The target was a lipocalin-like protein.

Target sequence: MKKTAKVLVLMLSMTSIQSCQKDTSFLITENSVGPLSQTTKVSELESVFAQDSIVQDTTAIKLGDSNKKIEVFEKGGKHLLTLTPSSDSIPTIENIRIHDPRYVSENGIGLQSTFKDIEKNYKSKKIVTTLNSIVIFPKGSNLYFTIDKQELPSELRFTTSTIEAVQVPDEAKIKYLMLGWE

Starting minibinder sequence: GVRELLERAAEALERAAELVGDEDAKREAQDALDEAYRELEKIPGQRMHRHFIYTVIDAMADVDPDDPDYAEKARSEWEEFAFAFRKLAAEQ

Structure prediction before any mutation:
Amino acid sequence: MKKTAKVLVLMLSMTSIQSCQKDTSFLITENSVGPLSQTTKVSELESVFAQDSIVQDTTAIKLGDSNKKIEVFEKGGKHLLTLTPSSDSIPTIENIRIHDPRYVSENGIGLQSTFKDIEKNYKSKKIVTTLNSIVIFPKGSNLYFTIDKQELPSELRFTTSTIEAVQVPDEAKIKYLMLGWE
Amino acid sequence: GVRELLERAAEALERAAELVGDEDAKREAQDALDEAYRELEKIPGQRMHRHFIYTVIDAMADVDPDDPDYAEKARSEWEEFAFAFRKLAAEQ
């Protein structure tokens, strides 16, 4: 009876380990976003996102540019990604805007991350200041971030002066999360 | 060169801000920004500038035209994007 119970516990433990396989459907890496990779051709998107809906953005006024943006929606209508194709003769994806907070990087960076998380993971960065936001371009990563100035101290919300990393509150939240490929 | 492309982005935004409320002018600015993006693709090392252009295009599309303060918010924001592009151009 003790030996039988010991074997059962080991079998359950092995089953539990096998059941805990990591889901990568929403994983961001420097070269991938879920099933999308840096080398994925636009022609392959229907296969790569077979369980999702793909809609091409047709809002551009200039004819011939109607193919600039590709929208990816989960079944049920949740907006997942906005994809920008490259200009190559066989296009791939060169920019991704991430709309769903389930997407996180290997370091846990996602739409619900704060500036503290960005500082922890990216030591060297350039900050471009606009009227309503700052845009953060970390050195050595393909991710880049927009933070709304409403997240900043009130004295900084309307400045045109360069905003330095030390001036950004730890709790400042991400507005836009983007992954750019060349 | 890179300086000139960033200045074109700024000019397109300045025109859209002057004509805020004109959807054709807004769209023309977004198209000019996209054209600047495509020209920057031909120049090595311009990834940050290209990504900033996409950030600006997305921000322009996100401004709610039904907001009662739309004209003031859009004009101010687009003028600030233009200023940011002029600062980046000056660094070239």

All structures and effects on binding described here were computational predictions, not measurements.

## Step 1: position 48

M to R at position 48 replaced a helix 3 methionine that lay against target K126 and F137. The change weakened predicted affinity and was dropped. No reliable pose emerged for the variant, but a positive charge probably suited this partly nonpolar, lysine-flanked site poorly.

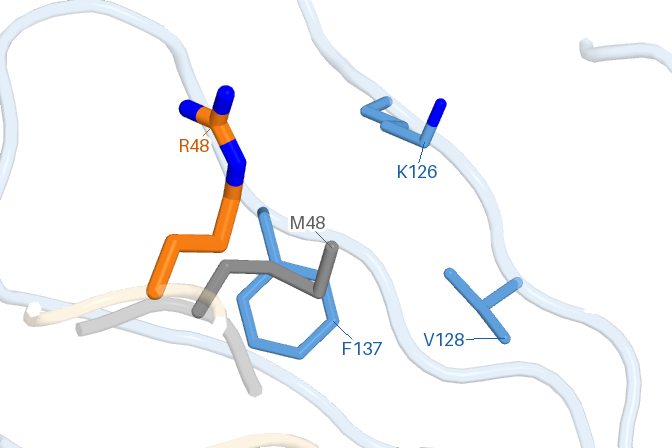
M to R at position 48, with the old side chain gray, the new one orange, and target K126, V128 and F137 blue. These views use one predicted model apiece and draw its polar contacts as dashes; some don't hold up in repeat predictions, and the text doesn't count them.

## Step 2: position 61

A to R at position 61 lengthened a helix 3 residue with no consistent target contact. The variant's predicted binding paralleled the working design's, so alanine stayed. The arginine met target K69 and formed a salt bridge with E71, without evident benefit in this background.

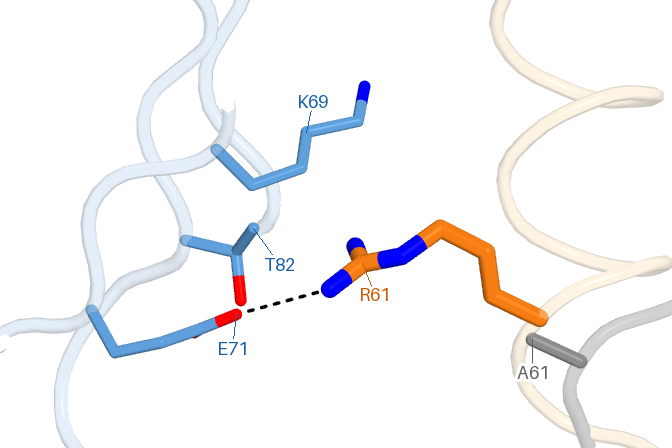
A to R at position 61, with target K69, E71 and T82.

## Step 3: position 30

Q to F at position 30 replaced a helix 2 glutamine that had no lasting contact with the target. Afterward, the binder was predicted to hold on more tightly, and this became the working design. The phenylalanine made no stable contact either, but binder H51 gained hydrogen bonds to target N95 and the W181 backbone, and binder T55 to target Y144. The benefit may have been indirect.

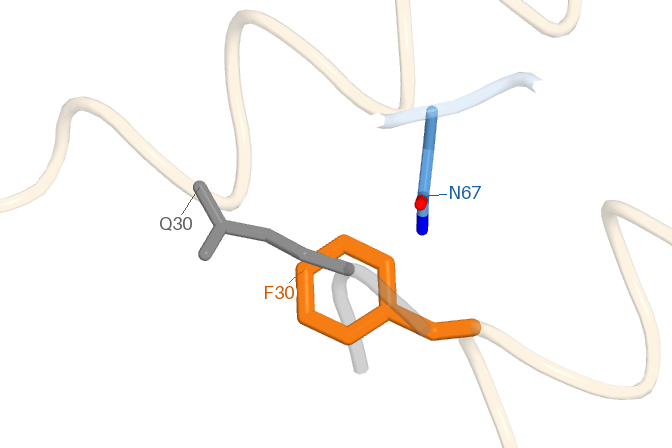
Q to F at position 30, with target N67.

## Step 4: position 48

M to R at position 48 was tried in the new background, where the methionine rested on target F137. It seemed to hurt predicted binding badly and was discarded. The arginine still touched F137 and hydrogen-bonded to the target's P138 backbone, but binder R47, H51 and F52 lost contacts with target G180, N95 and T130, respectively. Accommodating the charge probably disturbed helix 3.

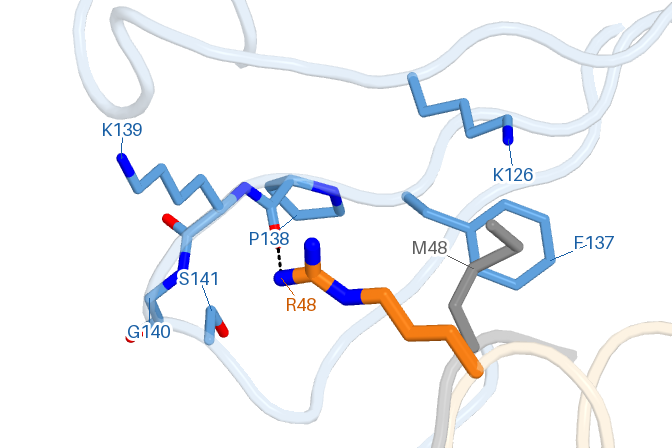
M to R at position 48, with target K126, F137 and P138.

## Step 5: position 61

A to R at position 61 was repeated alongside binder F30, the alanine still lacking a target partner. Predicted affinity improved, and the change was kept. The arginine again met target K69 and paired with E71. Binder D58 also gained contact with target M178 and binder D62 a salt bridge to target R97, while binder R47 left target W181. Those neighboring gains may explain the difference from step 2.

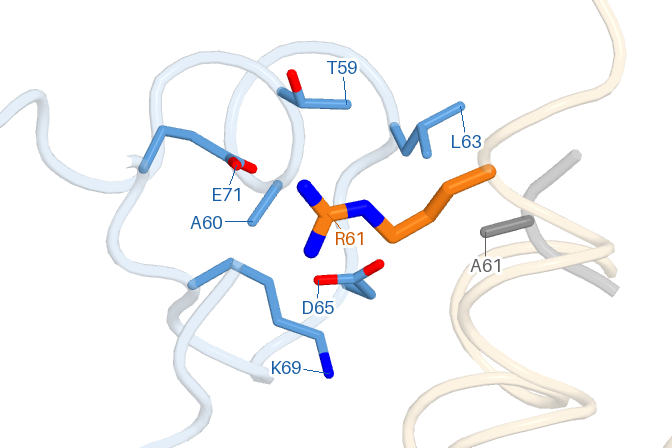
A to R at position 61, with target L63, K69 and E71.

## Step 6: position 51

H to Y at position 51 replaced a helix 3 histidine that touched target N95, Y144, G180 and W181. Modelled binding matched the working design's, and histidine stayed. The tyrosine kept Y144 and G180, trading the others for target F137, N142 and E182. Its new hydrogen bonds to N142 and the G180 backbone perhaps only offset those lost.

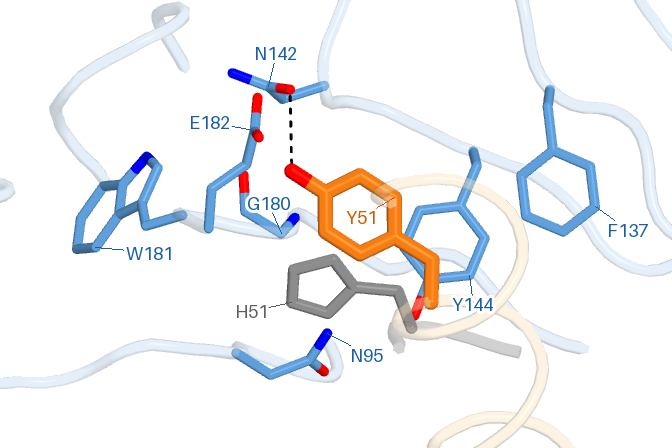
H to Y at position 51, with target N95, F137, N142, Y144 and G180.

## Step 7: position 87

K to S at position 87 shortened a helix 4 residue that hydrogen-bonded to target T162 and the T160 backbone. The binder was predicted to hold on about as tightly, and lysine remained. Serine lost both bonds, suggesting that they contributed little.

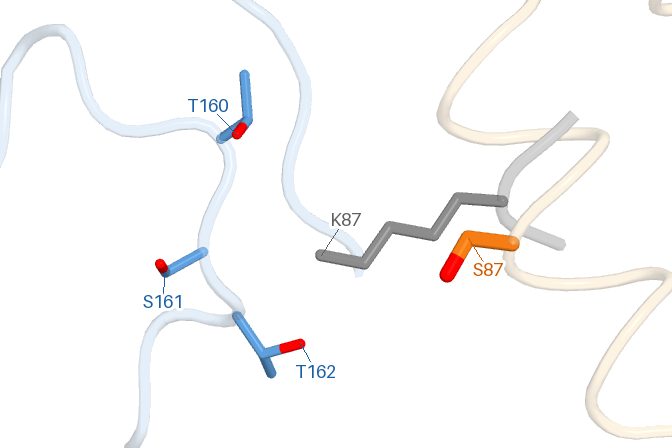
K to S at position 87, with target T160, S161 and T162.

## Step 8: position 30

F to T at position 30 removed a ring that by now leaned on target L63. This appeared to hurt computed binding and was not kept. Threonine found no regular partner, and its branching next to the backbone may have fitted this stretch of helix poorly.

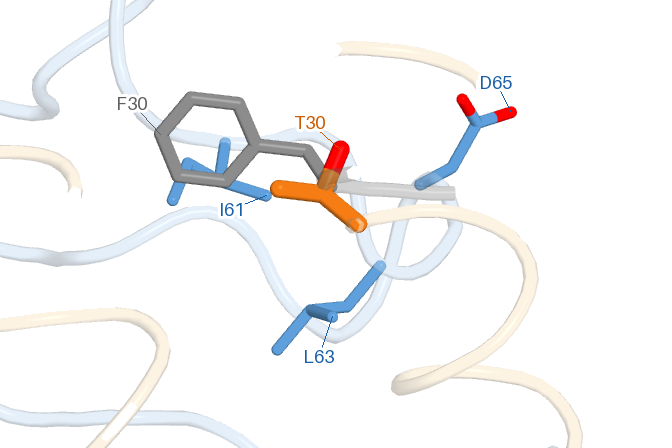
F to T at position 30, with target I61, L63 and D65.

## Step 9: position 88

L to R at position 88 replaced a helix 4 leucine seated against target V128. Predicted affinity fell sharply, so leucine stayed. The arginine only grazed V128, binder K87 lost its hydrogen bond to target T162, and binder E91 its salt bridge to target K126. A long, charged side chain likely spoiled a close nonpolar fit.

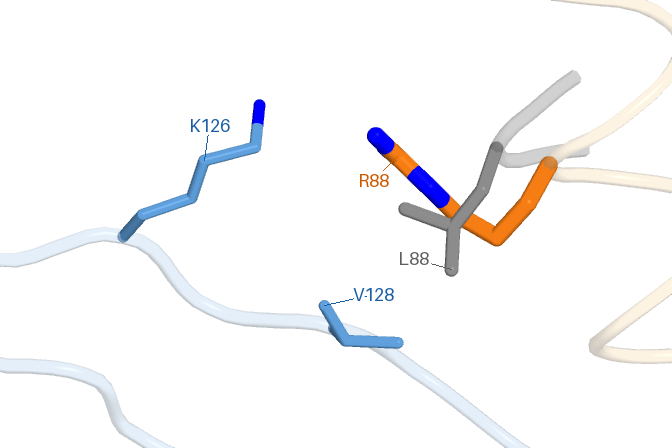
L to R at position 88, with target K126 and V128.

## Step 10: position 30

F to N at position 30 exchanged the ring touching target L63 for a small amide. The variant's predicted binding was level with the working design's, and phenylalanine remained. Asparagine lay against target K62 instead, so an aromatic ring did not seem essential.

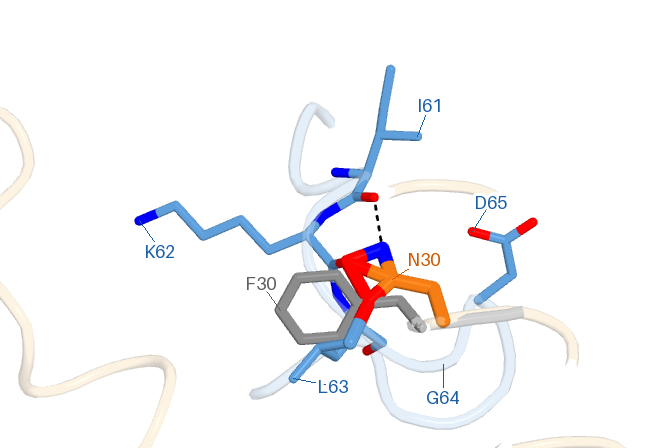
F to N at position 30, with target K62, L63 and G64.

## Step 11: position 50

R to N at position 50 replaced a helix 3 arginine salt-bridged to target E182. The binder was then predicted to hold on far more loosely, and the change was dropped. The short, neutral asparagine made no sustained contact, which pointed to the charge pair as an anchor.

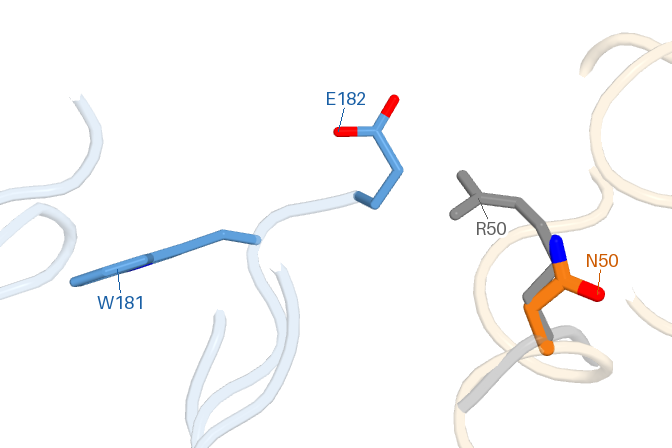
R to N at position 50, with target W181 and E182.

## Step 12: position 84

A to S at position 84 added a hydroxyl to a helix 4 residue resting on target T130. It seemed to harm modelled binding, and alanine stayed. Serine still touched T130, but binder F81 no longer did. The polar group may have unsettled a snug patch.

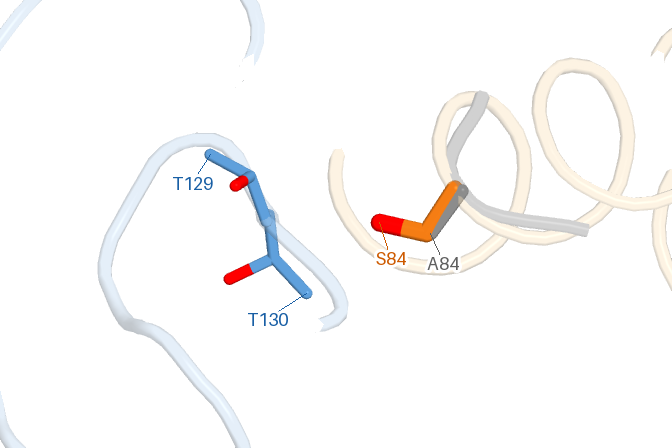
A to S at position 84, with target T129 and T130.

## Step 13: position 58

D to E at position 58 lengthened a helix 3 acid that paired with target K69 and touched M178. Predicted affinity rose, and the change entered the working design. Glutamate kept both contacts and added packing and a salt bridge with target R97. The extra methylene probably let one carboxylate reach both positive residues.

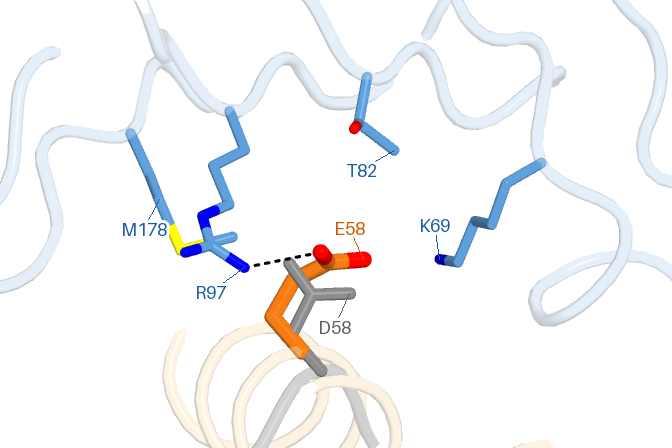
D to E at position 58, with target K69, R97 and M178.

## Step 14: position 83

F to Y at position 83 added a hydroxyl to a helix 4 ring lying against target L131 and T160. Computed binding paralleled the working design's, and phenylalanine stayed. Tyrosine retained only T160, suggesting that this ring's contact with L131 was dispensable.

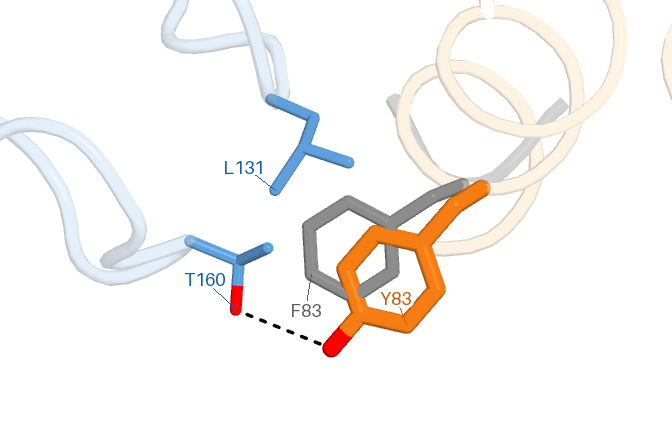
F to Y at position 83, with target L131 and T160.

## Step 15: position 80

E to S at position 80 replaced a helix 4 glutamate that touched target L131 and hydrogen-bonded to T130 and N132. The binder was predicted to hold on much more tightly, and the change was kept. Serine retained those partners and added a hydrogen bond to the L131 backbone. Binder S76 and E77 gained hydrogen bonds to target N132, and binder R27 reached target L63, though binder K87 lost its bond to target T160. A small, uncharged residue likely let the helix settle closer to the target loop.

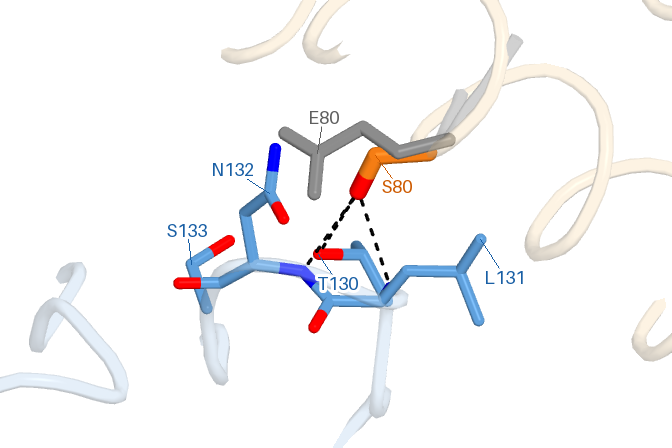
E to S at position 80, with target T130, L131 and N132.

## Step 16: position 57

I to L at position 57 reshaped a helix 3 residue that only brushed target N67 and K69. It seemed not to matter for predicted binding and was not adopted. Leucine merely skimmed N67, consistent with a marginal position.

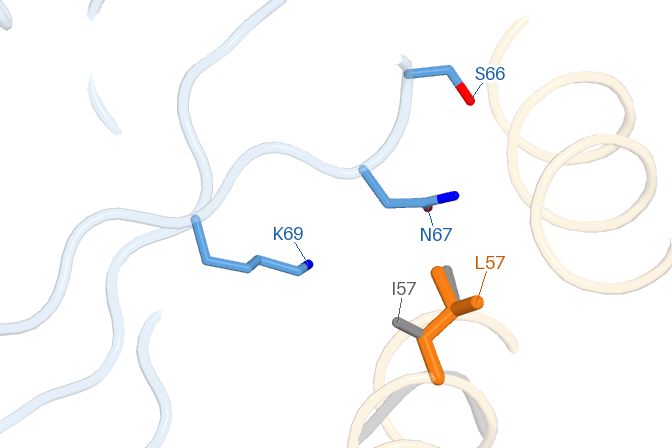
I to L at position 57, with target S66, N67 and K69.

## Step 17: position 37

Y to H at position 37 replaced a helix 2 tyrosine lying against target E94. Predicted affinity was essentially unchanged, so tyrosine remained. Histidine hydrogen-bonded to target S66, and binder D34 gained contacts with target G64 and D65, while binder R38 lost target S87 and E94. Gains and losses apparently balanced.

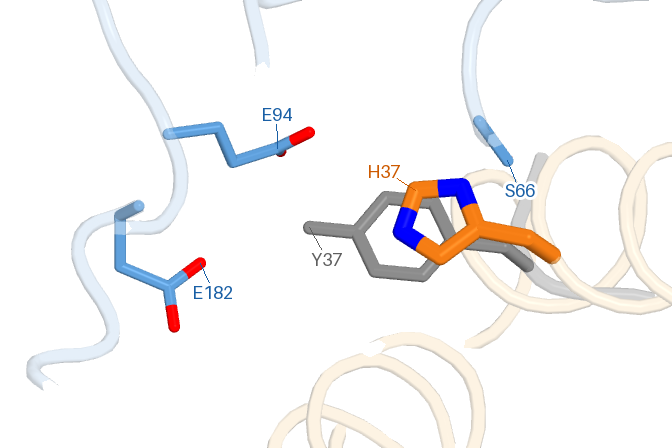
Y to H at position 37, with target S66, E94 and E182.

## Step 18: position 30

F to L at position 30 replaced the ring now touching target L63 and N67. Predicted binding was comparable to the working design's, and phenylalanine stayed. Leucine made no persistent contact, just like threonine in step 8, so contacts alone did not explain this position's ranking.

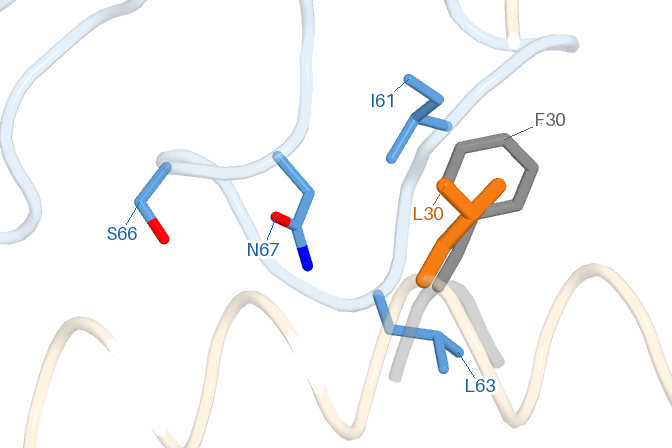
F to L at position 30, with target L63, S66 and N67.

## Final design and target preferences

The best design carried Q to F at position 30, D to E at position 58, A to R at position 61 and E to S at position 80. Its interface was confidently modelled, and its predicted binding ranked far above the starting design's.

Final sequence: GVRELLERAAEALERAAELVGDEDAKREAFDALDEAYRELEKIPGQRMHRHFIYTVIEAMRDVDPDDPDYAEKARSEWESFAFAFRKLAAEQ

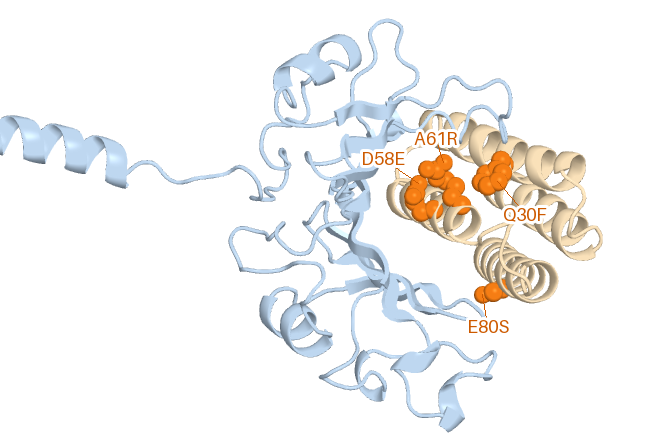
The final complex, with the target pale blue, the binder pale orange, and side chains that differ from the start as orange spheres.

The predictions favored an interface carried by binder helices 3 and 4. On the nonpolar side, that meant M48 and L88 against the target strands bearing V128 and F137, which the untested binder F52 also covered, and a small A84 against target T130. Charges were favored where they reached opposite ones: binder R50 near target E182, binder E58 between target K69 and R97, and, once F30 was present, binder R61 beside target E71. The target loop from T130 to N132 favored a small, neutral hydrogen-bonding residue at binder position 80.

Binder positions 37, 51, 57, 83 and 87 each tolerated the one alternative tried, and position 30 accepted F, N or L. The predictions argued against arginine at binder position 48 or 88, asparagine at 50, serine at 84 and threonine at 30.